The target is stress response protein nst1 from Eggerthellaceae, possibly a single domain of it, and the binder is a 64-residue minibinder.

Target sequence: MKPYYEGWYMKQQQGEDVLAVIPGRAQDSAFIQVVSNRGSRFLPYPLEAFDRTDGSMRIGDSLFTPYGMQLRIDEPDFELVGSVRYDHLLPLRSDIMGPFAYVPMETKHTVFSMRHQVTGSIRLNGDALDIRNGIGYMEGDRGHTFPRSYFWMQCLDVRQDASVMLAIAEIPLGPIRFTGCIGIVALGETEYRFATYRGVRIVEHTPTMAEVRQGDMSLRVEVLDDRGHKLQAPAQGLMDRTIHESPSVPARIRFVKGGEPLLDEMESQTSYEFVSPASA

Starting binder: MSKLTSIKATLYKDDDGEKKFKFYLKFNGKDLEFNLEEFFVFMYQNGDSPEDKELFKKFFKKLR

The site is largely hydrophobic. It spans a helical stretch of the target (P99, F100, Y102) and the loop that follows (V103, P104), a strand-and-loop segment from L173 to F178, and a loop carrying T196, Y197 and R198. The binder meets it with two helices and two strands. Residue numbers up to 64 refer to the binder, and higher ones to the target.

All structures and changes in binding are computed, and none has been checked by measurement. Each trial is compared with the working design, the best so far, which is initially the starting binder.

## Trial 1

The substitutions are E37W+K53R+K57S+L63Y. In helix 1, E37 grazes the target's T196. In helix 2, K53 and K57 lie against Y102, and L63 brushes G174. The predicted verdict is strongly detrimental. The variant has no reliable placement on the target, so its contacts cannot show which substitution is responsible. The starting binder stays.

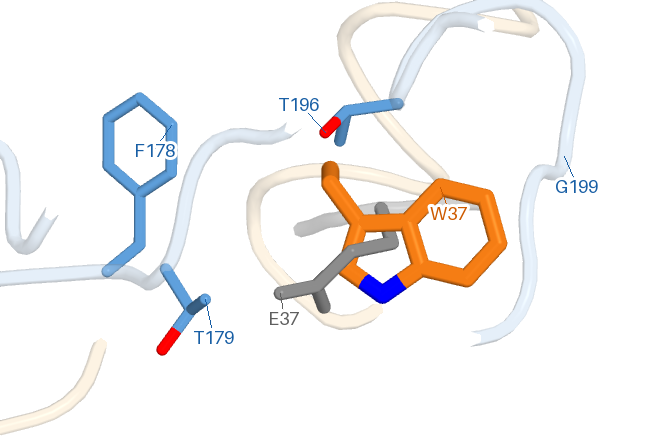
E37W near target F178, T179, T196 and G199, with the old side chain gray, the new one orange and target residues blue. These views use one predicted model apiece and draw its polar contacts as dashes; the discussion ignores those that don't recur across predictions.

## Trial 2

E37P alone replaces the glutamate at the edge of T196. Computed for this substitution: essentially unaltered binding. Proline touches T196 just as lightly, while binder F40 gains contact with T196 and M43 leaves Y102. The glutamate's charge probably contributes little here. The substitution is not kept.

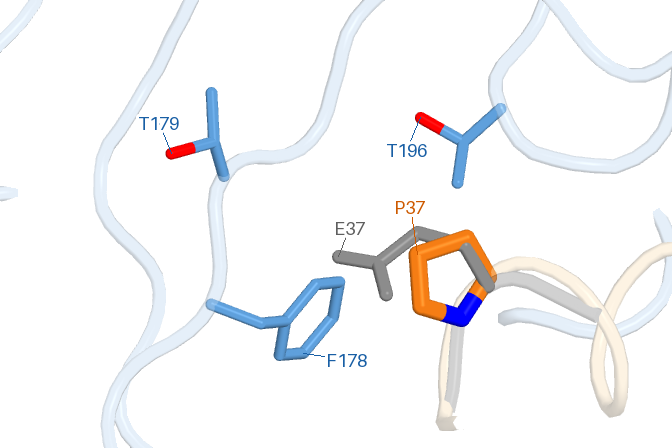
E37P with target F178, T179 and T196.

## Trial 3

In Y44N+R64Q, the helix 1 tyrosine rests on P99, Y197 and R198 and hydrogen-bonds to R198, while the terminal arginine skims P104. The binder carrying this pair is predicted to outperform the working design, and replaces it.

N44 stays against P99 and Y197 and now hydrogen-bonds to the Y197 backbone; Q64 still only skims P104. Binder V41 reaches R198 and K53 hydrogen-bonds to Y102, though L36, F40 and M43 lose some packing. A short amide may suit the target's loop backbone, but the pair shares the credit.

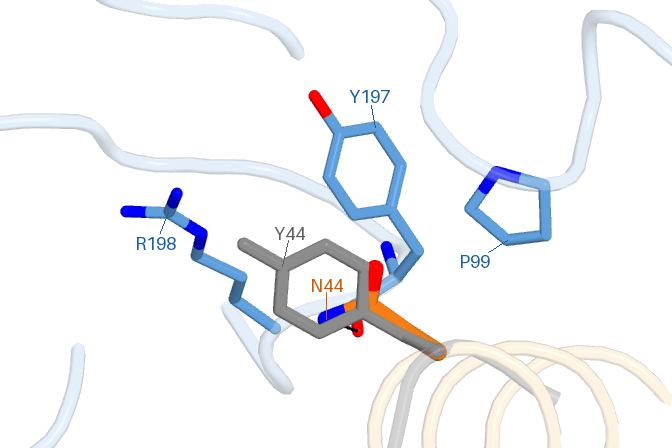
Y44N with target P99, Y197 and R198.

## Trial 4

Next is F21L+N44D+D52N+K53L. F21, in strand 2, covers P175 and I176; N44 bonds to the Y197 backbone; D52 has no stable target contact; and K53 packs and hydrogen-bonds with Y102. With the working design as the baseline, predicted affinity stays about level.

L21 keeps only I176, L53 lies on Y102 without the hydrogen bond, and N52 stays off the interface. D44 trades the backbone bond for a salt bridge with R198. That bridge and new packing by binder L36, F40 and L63 may offset the losses. Nothing is carried forward.

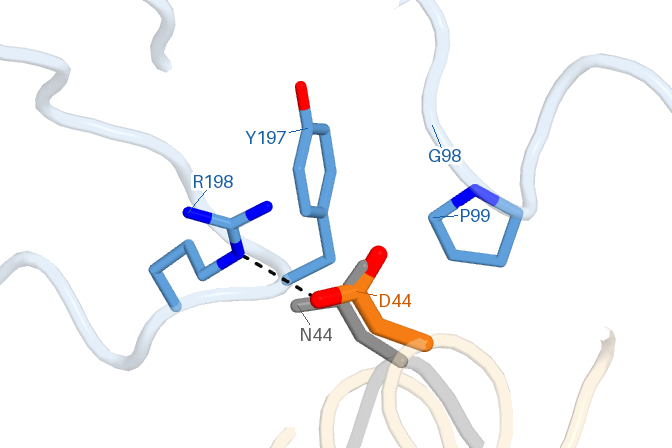
N44D with target G98, P99, Y197 and R198.

## Trial 5

L11E+K20L+F21P+F56Y alters both strands and helix 2. L11 sits on P175, K20 brushes I176, F21 spans P175 and I176, and F56 contacts P99, Y102 and V103. The modelled effect on binding is severely detrimental, and the set is dropped.

E11 and L20 have no lasting target contact, P21 holds only I176, and Y56 only Y102. Glutamate is a poor partner for the nonpolar P175, and proline lacks the backbone NH that strands use for pairing. Either could contribute to the loss.

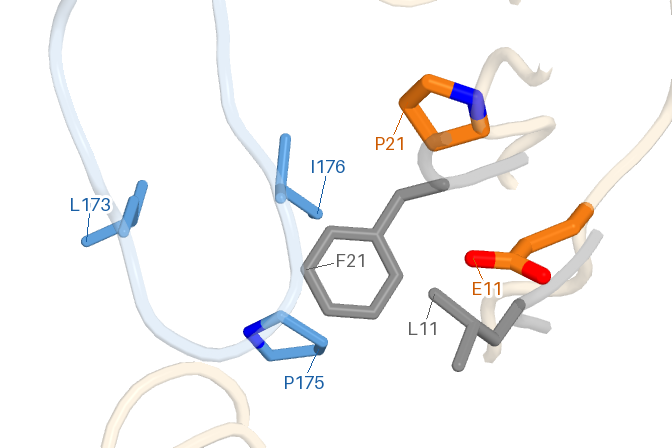
F21P and L11E with target L173, P175 and I176.

## Trial 6

N44V replaces the asparagine bonded to the Y197 backbone with a nonpolar residue of similar size. The predicted verdict is detrimental, so N44 stays. Valine still meets P99 and Y197, but its side chain cannot hydrogen-bond. Binder K53 also loses its bond to Y102, and the packing regained by L36, F40 and M43 does not compensate. This single substitution suggests that the polar group at 44 matters.

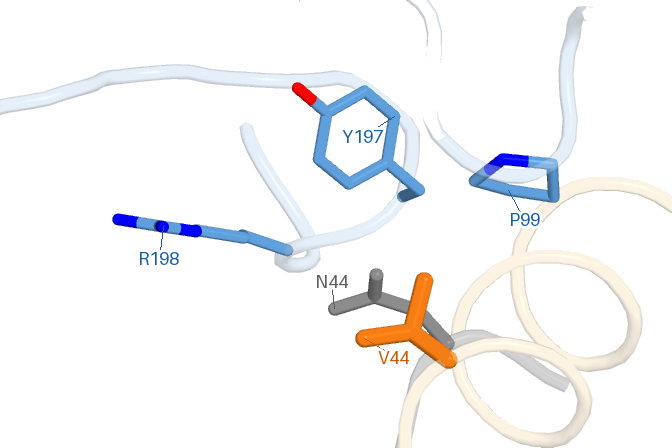
N44V with target P99, Y197 and R198.

## Trial 7

G47V changes a glycine in the loop between the binder's helices, which makes no persistent contact with the target. Computed for G47V: tighter binding, and it joins the working design. Valine is off the interface too, so contacts do not explain the gain. One possibility is that a less flexible loop helps hold the helices in position.

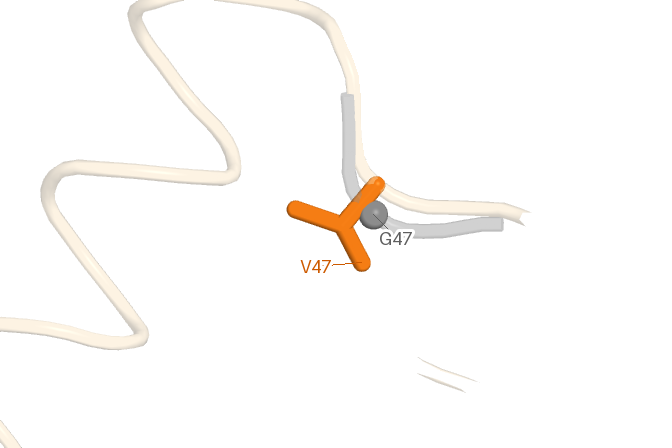
G47V, with no target residue close enough to draw.

## Trial 8

The substitutions are L11F+K19F+F21L+K57F. L11 meets P175, K19 grazes P175 and I176, F21 now covers L173, P175 and I176, and K57 lies along Y102. This variant is predicted to underperform the working design by a wide margin and is set aside.

F11 adds I176 and F57 extends to V103 and P104, while F19 loses touch and L21 keeps only I176. F21L was tolerated in trial 4's combination, so it is not an obvious sole cause. The added rings may strain the binder, but the contacts leave the large loss unexplained.

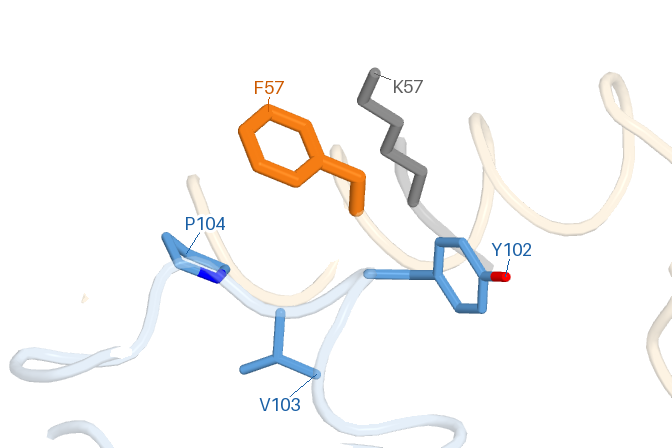
K57F with target Y102, V103 and P104.

## Trial 9

K20F+F40V+V41A+F60W reaches the middle of the interface. F40 sits among P99, F100, V103 and Y197, V41 against Y197 and R198, and F60 against V103 and L173; K20 brushes I176. Relative to the working design, predicted affinity falls sharply, and none of these is kept.

V40 gives up P99 and V103 while gaining T196, A41 only skims the 196–199 loop, and F20 remains marginal. W60 spreads onto F100, P104 and M105 and hydrogen-bonds to the P104 backbone. Shrinking two neighbors in helix 1 may cost more than that adds, or the tryptophan may be too bulky.

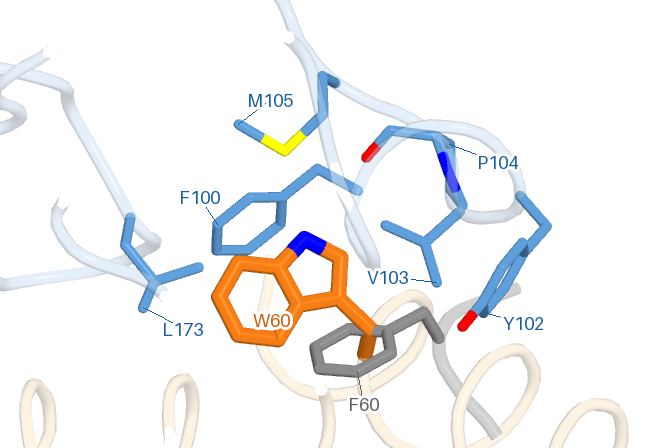
F60W with target F100, Y102, V103, P104, M105 and L173.

## Trial 10

F40I+N44D changes the ring lying among P99, F100, V103 and Y197, together with the amide bonded to Y197. The computed effect on binding is detrimental, so the working design stands.

I40 shifts toward F178 and T196, keeping F100 and Y197, and binder F56 leaves Y102. D44 loses the backbone bond and, unlike in trial 4, forms no salt bridge with R198. An unpaired charge could explain the decline, though the two substitutions are not separated.

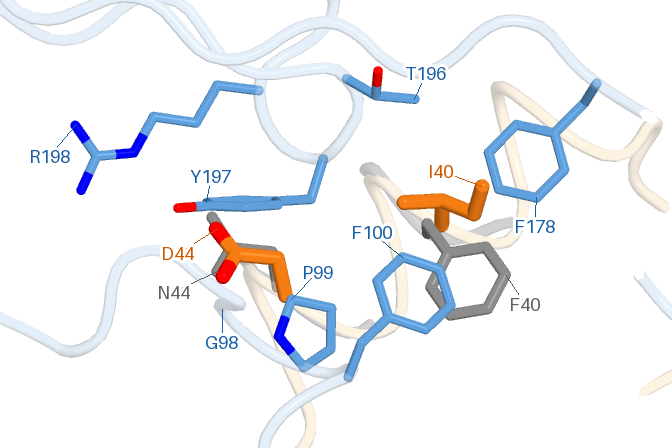
F40I and N44D with target P99, F100, F178, T196, Y197 and R198.

## Trial 11

In K19H+F21I+F40Y+F56P, the lysine lightly touches P175 and I176. F21 covers L173, P175 and I176, F40 bridges P99, F100, V103 and Y197, and F56 rests on P99, Y102 and V103. The predicted verdict is strongly detrimental, and the variant is discarded. No dependable bound arrangement emerges. Proline could disrupt helix 2, and tyrosine brings a hydroxyl into nonpolar surroundings, but both explanations are conjecture.

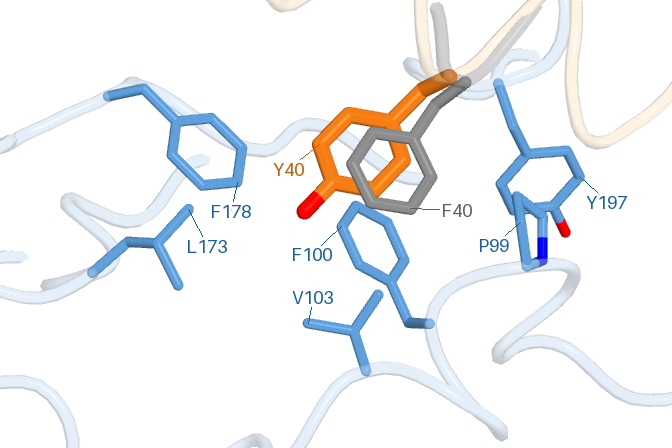
F40Y with target P99, F100, V103, L173, F178 and Y197.

## Trial 12

K19I+F60L replaces the lysine at the fringe of P175 and I176 and the ring linking V103 with L173. Computed for this pair: weaker binding, so it is not retained. I19 just brushes I176. L60 meets Y102 and V103 but no longer L173, and binder N44 loses its bond to Y197. Leucine may fit this gap less well, although the lost bond or K19I could also be responsible.

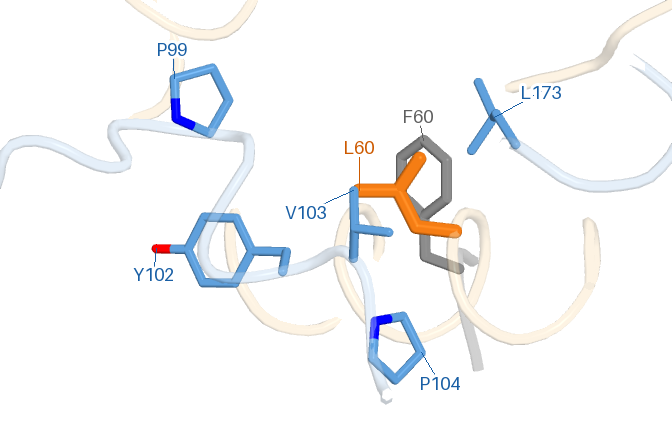
F60L with target P99, Y102, V103, P104 and L173.

## Trial 13

The set is F21L+E37Y+F40I+F60M. F21 covers L173, P175 and I176, E37 grazes T196, F40 contacts P99, F100, V103 and Y197, and F60 joins V103 to L173. The binder carrying all four is predicted to outperform the working design and takes its place.

Y37 lies against F178 and T196 and hydrogen-bonds to the T179 backbone. I40 settles among F100, F178, T196 and Y197, M60 meets F100 and V103, and L21 keeps only I176. Binder L36 regains L173, while V41 leaves R198. Tyrosine offers both a packing surface and a polar tip, making it a plausible contributor, though it is not isolated. F21L and F40I both appeared in weaker variants, so their value may depend on their neighbors.

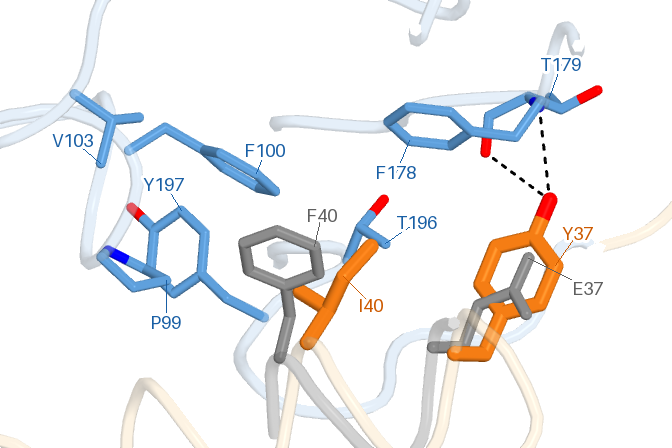
F40I and E37Y with target F100, F178, T179, T196 and Y197.

## Trial 14

In K13R+L36V+L55V+K57R, L36 contacts L173 and F178, and K57 now lies on V103. K13 and L55 have no stable target partner. Against the working design, predicted affinity rises, and all four are carried forward.

V36 meets I176 and F178, and R57 keeps V103 while hydrogen-bonding to the Y102 backbone. R13 and V55 stay off the interface. Binder L21 gains P175 and M60 gains L173, as K61 eases off P104 and Q64 off L173. The arginine's bond and the rearranged nonpolar packing may both help.

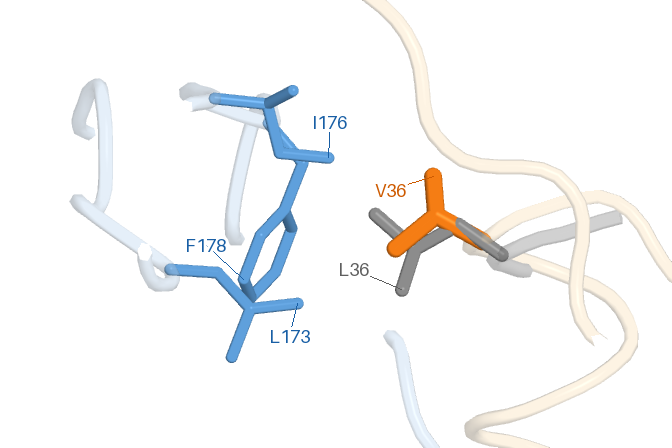
L36V with target L173, I176 and F178.

## Trial 15

V36S+V41P+K53M+L63F changes both helices. V36 rests on I176 and F178, V41 on Y197, K53 on Y102, and L63 on L173. The modelled effect on binding is severely detrimental, and the working design remains. The variant cannot be placed with confidence. Serine removes nonpolar surface and proline may distort helix 1, but no individual cause can be assigned.

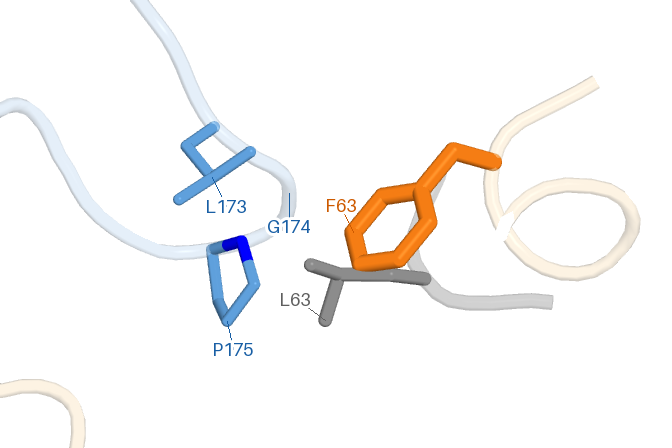
L63F, with the variant laid onto the earlier design's pose, beside target L173, G174 and P175.

## Trial 16

K20A+K61I replaces two peripheral lysines, K20 grazing I176 and K61 grazing P104. The predicted verdict is inconsequential, and neither is adopted. A20 remains marginal, while I61 makes fuller contact with P104. Extra packing at this edge seems to offer little, at least in this pairing.

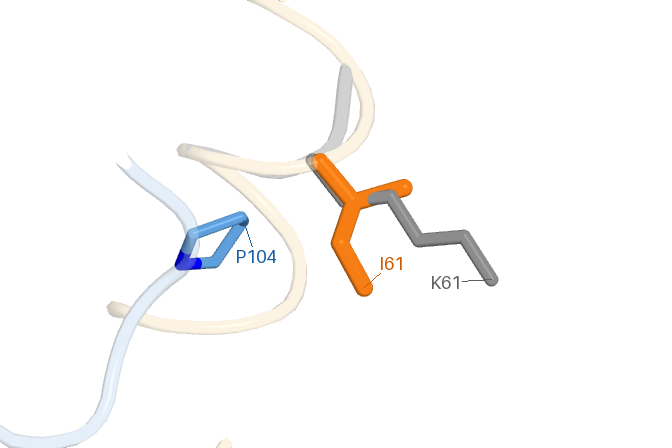
K61I with target P104.

## Trial 17

K62E reverses the charge of a helix 2 residue with no sustained target contact. Computed for K62E: binding is about unchanged, and the lysine stays. Glutamate also remains clear of the target, which probably explains the indifference to charge.

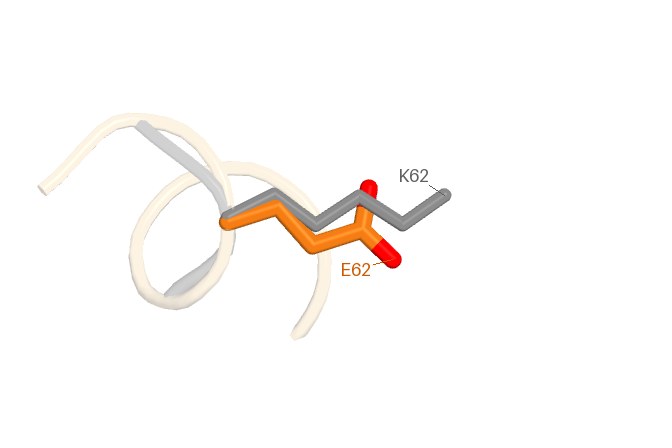
K62E, with no target residue close enough to draw.

## The resulting design

The best design comes from trial 14 and carries K13R+F21L+L36V+E37Y+F40I+Y44N+G47V+L55V+K57R+F60M+R64Q. It is predicted to bind far better than the starting binder, with a confidently modelled interface.

Final binder: MSKLTSIKATLYRDDDGEKKLKFYLKFNGKDLEFNVYEFIVFMNQNVDSPEDKEVFRKFMKKLQ

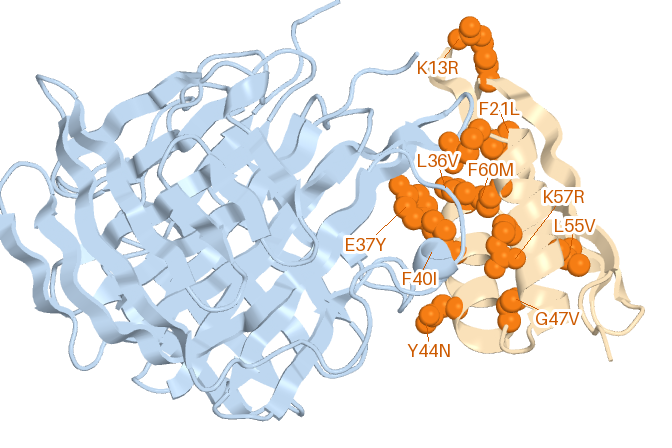
The final complex, with the target pale blue, the binder pale orange and side chains that differ from the start as orange spheres.

## What the target wants

The predictions favor a continuous nonpolar face across the target's helical stretch and its 173–178 segment. In helix 1, V36, I40 and V41 together cover F100, I176, F178, T196 and Y197. In helix 2, F56 rests on P99, F100 and V103, flexible M60 spans F100, V103, P104 and L173, and L63 adds to the cover of L173. From the strands, L11 and L21 supply aliphatic partners for P175 and I176.

Around this core, the predictions favor side chains that hydrogen-bond to the target's backbone: a small amide at 44 for Y197, tyrosine at 37 for T179, and arginine at 57 for Y102. In the final model, Q64 also bonds to the P104 backbone, and K53 lies along Y102. Only N44 is supported by a single-substitution comparison; the others arrive in groups. Away from the interface, valine is favored over glycine at 47.

The predictions argue against valine at 44 and, less firmly because other substitutions came with them, against an unpaired aspartate there, proline at 21, 41 or 56, and polar residues at 11 or 36. Adding several aromatic rings at once also fares poorly, even when it creates new contacts.